Nanobody side chains at a helix and strand site on BolA

The chemical problem here is a mixed surface. The target, a BolA family transcriptional regulator from Alphaproteobacteria, presents a helix, a short loop and a strand, with lysines and glutamates set among nonpolar residues. Covering the nonpolar parts helps a binder, but any charged group pulled out of water along with them needs a new partner.

Target sequence: MTVRDTITKKLSEAFAPESLDVADESHLHEGHAGHRPGGETHFRVYIVSKAFEGKTRVDRHRMINTLLAPELSGSVHALAIHAHAPGENSRRPAPAEACKH

Starting nanobody (VHH, 121 residues): QVQLVESGGGVVQPGRSLRLSCAASGFTSSTIFMGWYRQAPGKQRELVARIGLILDFTNYADSVKGRFTISRDNSKNTMYLQMNSLKPEDTAVYYCAAEEFIGSGRWYNHWGQGTQVTVSS

In silico complex, binder last:
Amino acid sequence: MTVRDTITKKLSEAFAPESLDVADESHLHEGHAGHRPGGETHFRVYIVSKAFEGKTRVDRHRMINTLLAPELSGSVHALAIHAHAPGENSRRPAPAEACKH
Amino acid sequence: QVQLVESGGGVVQPGRSLRLSCAASGFTSSTIFMGWYRQAPGKQRELVARIGLILDFTNYADSVKGRFTISRDNSKNTMYLQMNSLKPEDTAVYYCAAEEFIGSGRWYNHWGQGTQVTVSS
């Protein structure tokens, strides 16, 4: 079971999200301090859950980092978090904007 | 294919205990929770207790907190519901469920056949 799968399953159990995307961005950090051969060192999480209603951005970040502490003390060096309550998802980057042909 | 078989239901007097079992097979990598639901005659099916298969997080209906305990045996894919201090309002058909997260906020439940619990004098 990959680190990505572990992160995905943990977030699904803990937050029962309405939307969840876990992306391995390790390729963007090749040659930087903290990078390891084999990937799965840098992740970006987009998550929408009712569990975040009434929480500050700092609280949401704290909730996710606490849940994923084993992964963050292991092979995961960086975790970028985009955590929203339902109705806040206007900040999600447009997926096709970077790939115009 | 997910298969769920409940056992342990019966008729008991108020204040007594029962232990329900759910033998499970055929889980997928998408299966996140197992749970117990109940449905009394003329009422909607309601969640009683749920346990997460990854983190063992538990959730209980307010009406059963402190009286019911959900647990599982990881090695046998068997889930249990210990029901203590039973009350007449606990009378219902109890269903085992396996709950899959299939993406985009969507969940799919597999159901057992149910086991009757009756609490009466």

Every structure and binding effect below is computed rather than measured. Numbering runs sequentially along each chain and follows no antibody scheme. Each mutant is made from the incumbent, meaning the best design so far, and swaps are always in the binder.

The first mutant is S29→T/L53→V, in CDR1 and CDR2. The starting design has no reliable placement on the target, so its residues have no contacts to read. The pair is predicted to be unfavorable for binding. The mutant is not reliably placed either, and the two swaps cannot be judged separately.

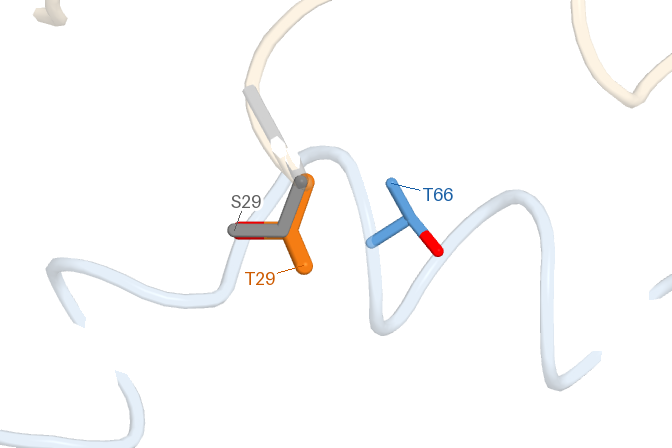
S29→T near target T66, with the old binder laid onto the new pose; in close-ups the old side chain is gray, the new one orange and target residues blue. These views use one predicted model apiece and draw its polar contacts as dashes; the description keeps to bonds found in a majority of the models.

F57→R trades a CDR2 aromatic ring, its partners unknown, for a positive charge. So here's the deal with this mutant: it is predicted to bind about the same. Its placement stays uncertain, and the start remains the incumbent.

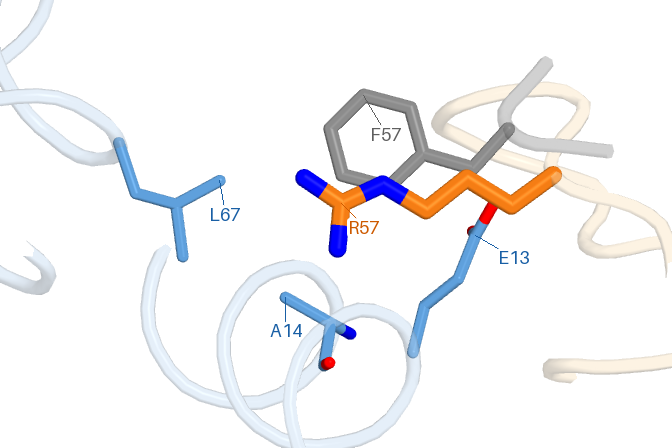
F57→R with target E13, A14 and L67.

F101→V shrinks a CDR3 aromatic, again with no known contacts. Relative to the incumbent, it makes the modelled interaction weaker. Lost nonpolar surface is a plausible cause, though there is no dependable structure to check.

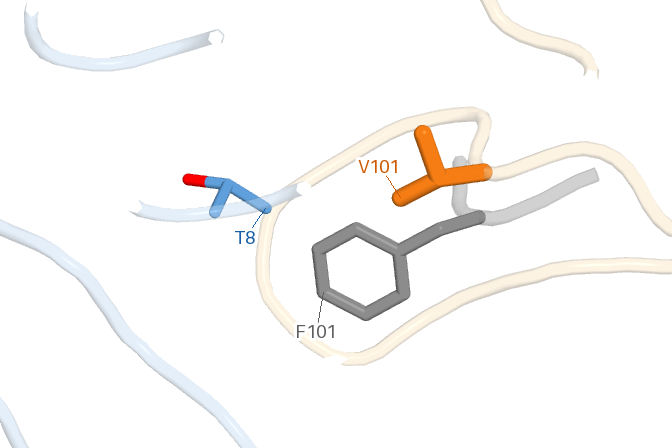
F101→V near target T8, with the old binder laid onto the new pose.

I32→R puts a long, charged side chain in place of a branched hydrocarbon in CDR1. The swap is computed to be neutral for binding and is not kept. Neither version settles on the target, so this says little about what the position prefers.

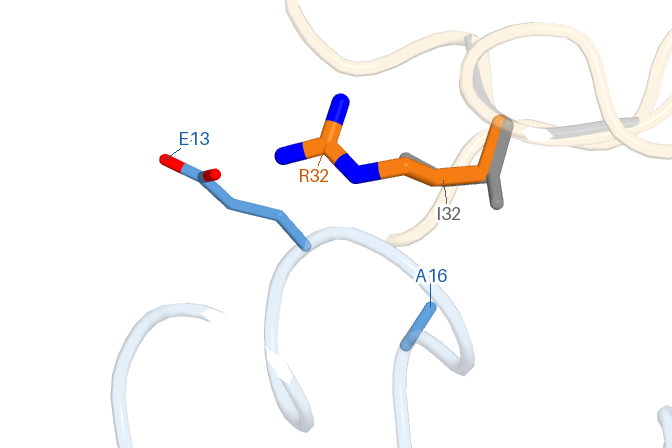
I32→R near target E13 and A16, with the old binder laid onto the new pose.

L53→E/W107→H makes a CDR2 leucine and a CDR3 tryptophan more polar, still without known partners. Here's the deal: the mutant is expected to bind worse. No trustworthy contacts emerge to explain why.

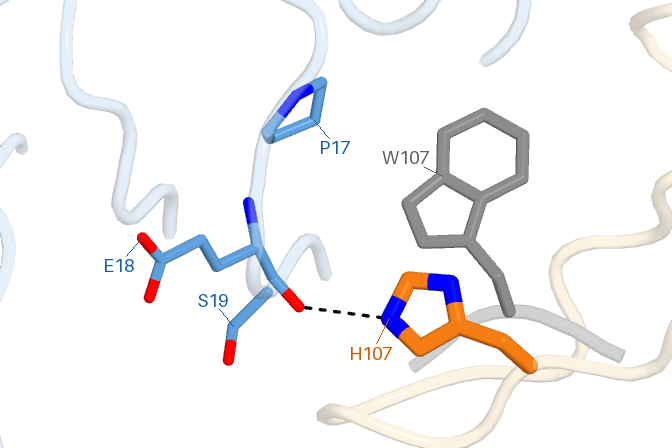
W107→H near target P17, E18 and S19, with the old binder laid onto the new pose.

S104→G removes a small CDR3 side chain whose surroundings are likewise unresolved. Against the incumbent, the predicted interaction is stronger, and the swap is carried forward. The binder now has a defined position, although G104 makes no lasting contact with the target. Glycine may let the loop adopt a shape that serine discourages.

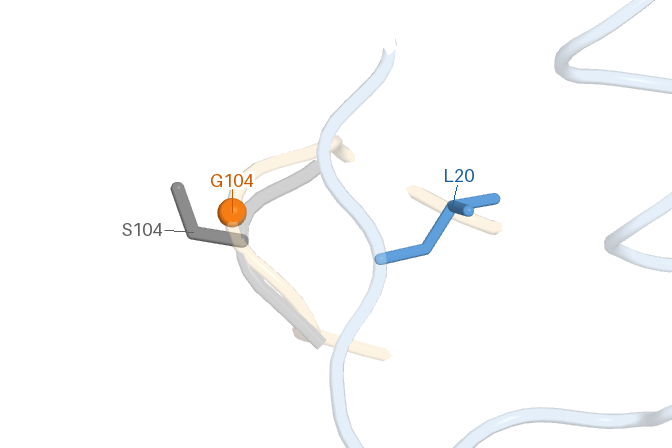
S104→G near target L20, with the old binder laid onto the new pose.

I32→L changes a residue that, in the new incumbent, rests against target K9, S12 and E13 on the helix. It is predicted to be strongly unfavorable, and the defined placement disappears. Leucine is the same size but branches farther from the backbone, so shape probably matters once there is a settled fit, which I32→R never had to preserve.

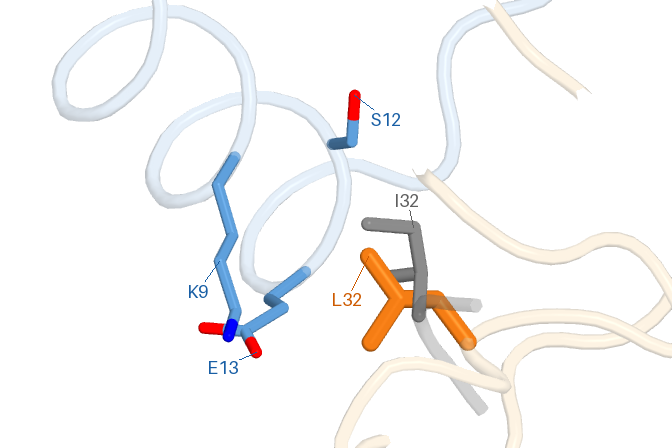
I32→L with target K9, S12 and E13.

L53→Y enlarges a CDR2 residue that only grazes target E13. The story with this mutant is that it binds far worse in the model. No reliable complex remains, perhaps because the ring crowds the loop facing the helix.

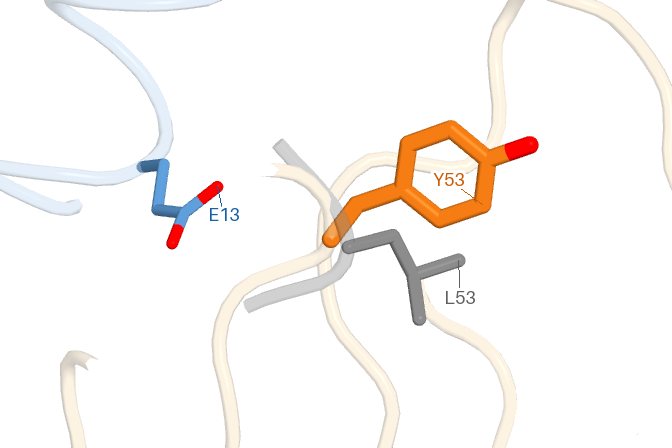
L53→Y near target E13, with the mutant laid onto the earlier pose.

I54→R alters the next residue, whose side chain lies against target K9 while its backbone hydrogen bonds to E13. Relative to the incumbent, the computed interaction is much weaker, with no clear docking position. The likely trouble is that a hydrocarbon suited to lysine's aliphatic stem gives way to a charge that repels its tip.

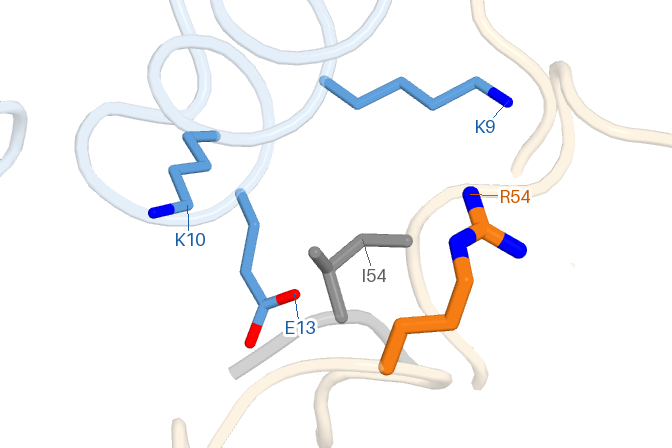
I54→R near target K9, K10 and E13, with the mutant laid onto the earlier pose.

R50→Y replaces a CDR2 arginine that has no persistent target contact. The swap is predicted to be very unfavorable, and the placement becomes uncertain. Target contacts don't explain this; the arginine may support the binder's own loops.

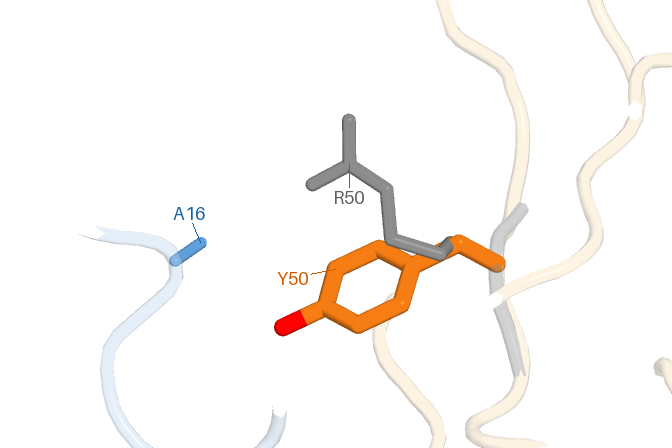
R50→Y near target A16, with the mutant laid onto the earlier pose.

F57→I/W107→F changes two aromatics. Binder F57 sits against target A14 and hydrogen bonds to E13 through its backbone, while W107 covers target S12 and A16 and hydrogen bonds to the backbone of P17. So here's the deal with the pair: it is expected to bind worse. The complex is no longer well defined, and either swap could be responsible.

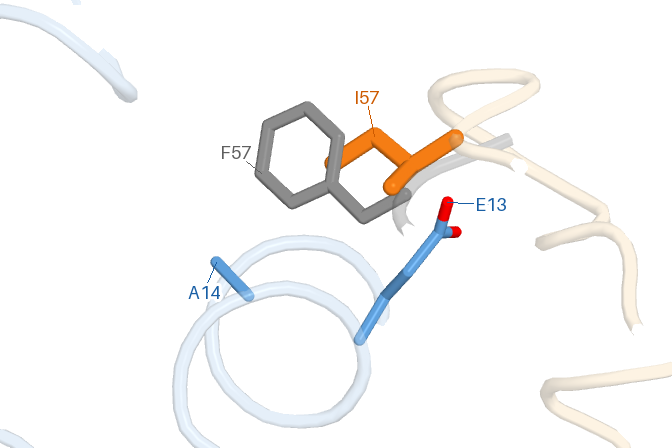
F57→I with target E13 and A14.

W107→F on its own changes the same tryptophan beside target S12, A16 and P17. Compared with the incumbent, it makes the predicted interaction far weaker and leaves the binder unsettled. Phenylalanine is smaller and lacks the indole NH, so it probably gives up both coverage and the bond to P17. Why the double mutant suffers less is unclear.

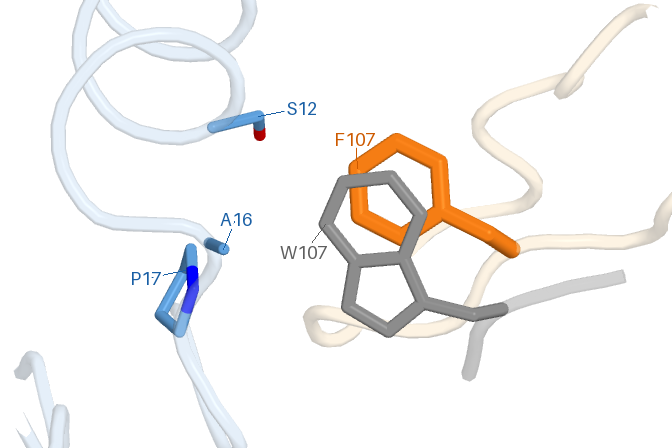
W107→F with target S12, A16 and P17.

D56→G/G105→D removes an acid from CDR2 and adds one to CDR3. The backbone of D56 hydrogen bonds to target E13, and G105 brushes target E18 and S19. The pair is computed to be strongly favorable and joins the incumbent. Both positions keep their contacts, while new hydrogen bonds link the binder's L53 backbone to target E13 and its G104 backbone to the backbone of target L20. Removing a negative charge near E13 may ease repulsion, and glycine may help the loop turn, but neither swap is tested alone, so the credit belongs to the pair.

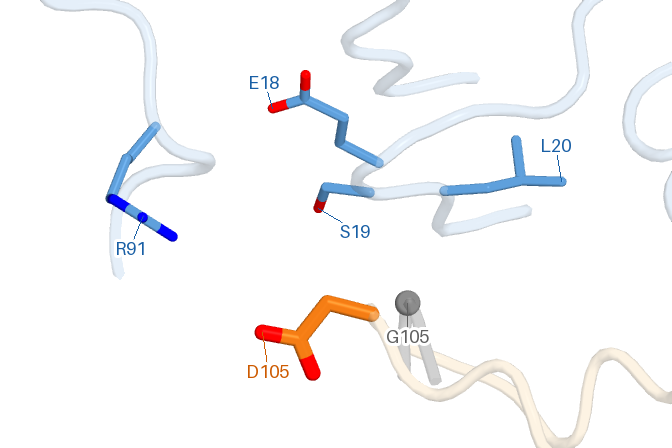
G105→D with target E18, S19, L20 and R91.

S29→I changes a CDR1 serine whose backbone hydrogen bonds to target K9. The upshot for this mutant is far worse predicted binding, with no dependable placement. A branched side chain may distort the loop, which would also fit the earlier mutant containing S29→T.

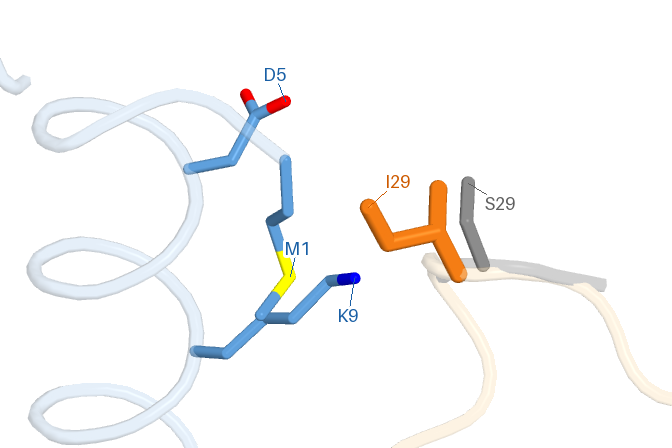
S29→I near target M1, D5 and K9, with the mutant laid onto the earlier pose.

L55→V/G104→D involves both helix and strand. Binder L55 leans on target K10 and E13 and bonds to E13 through its backbone, while G104 pairs with the backbone of target L20. Relative to the incumbent, the modelled interaction is much weaker, and its geometry is unresolved. Valine may be too short, or aspartate may resist a turn that glycine allows; the mutant cannot separate these.

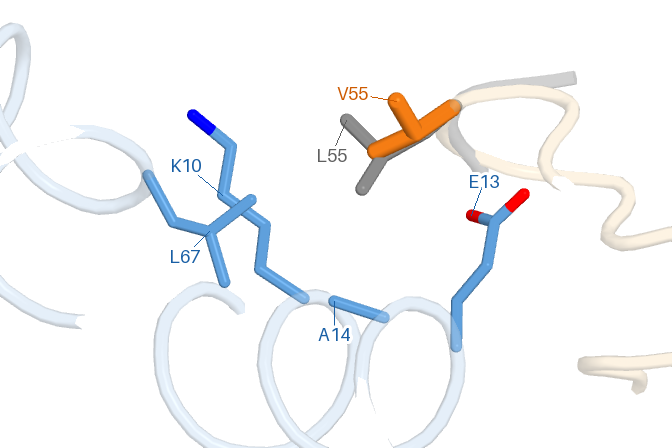
L55→V with target K10, E13, A14 and L67.

R106→T shortens a CDR3 residue that makes no consistent target contact. It is predicted to be favorable for binding and is kept. Threonine has no steady partner either, and binder S29 and I32 both lose contact with target K9. The contacts don't account for the gain, which might come from loop shape or reduced positive charge.

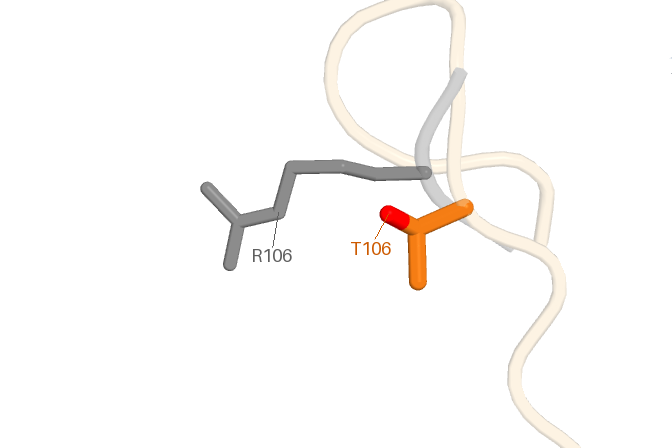
R106→T, with no target residue close enough to be drawn.

I32→L comes up again in this background, where the isoleucine touches target S12 and E13. Here's the deal this time: the mutant is expected to bind far worse, and it has no settled position. Seeing this in two backgrounds strengthens the inference that isoleucine's branching suits the helix surface.

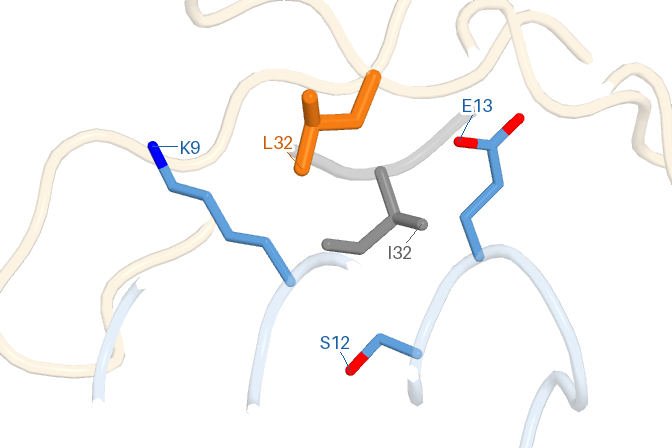
I32→L with target K9, S12 and E13.

The best design overall is the start plus D56→G/S104→G/G105→D/R106→T. It is predicted to bind far better than the start, with a confidently modelled interface.

Final sequence: QVQLVESGGGVVQPGRSLRLSCAASGFTSSTIFMGWYRQAPGKQRELVARIGLILGFTNYADSVKGRFTISRDNSKNTMYLQMNSLKPEDTAVYYCAAEEFIGGDTWYNHWGQGTQVTVSS

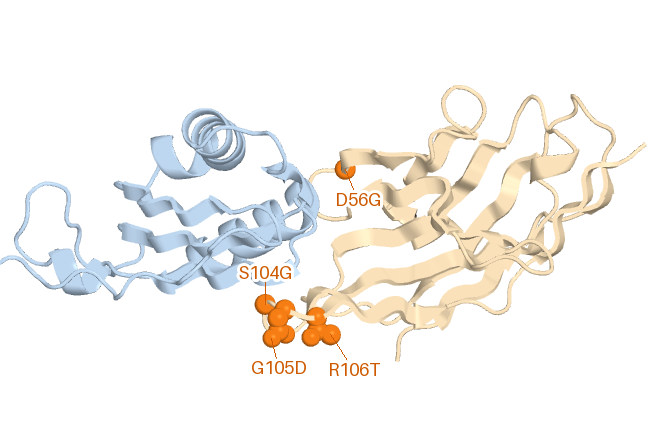
The whole final complex, with the target pale blue, the binder pale orange and side chains that differ from the start as orange spheres.

So what does this target want? On the helix, the predictions favor a CDR2 that offers its backbone, from L53 through F57, to target E13, giving that acid hydrogen bond partners in place of water. Nonpolar side chains surround this arrangement: binder I54 against target K9, L55 against K10 and E13, and F57 against A14 and L67. CDR1 adds isoleucine at 32 and F33, which touches target E13 and A16 but is never varied.

Along the loop and strand, the predictions favor large aromatics: binder F101 across target P17 through L20, and W107 over A16 with its hydrogen bond to the P17 backbone. They also favor glycine at 104, glycine at 56 together with aspartate at 105, and threonine at 106, probably for loop shape and charge more than for direct packing.

The swaps they argue against are leucine at 32, isoleucine at 29, tyrosine at 53, arginine at 54 beside the target's lysine, and smaller side chains at 101 or 107. Binder R50 is also best kept, since a residue with no steady target contact can still matter greatly to predicted binding.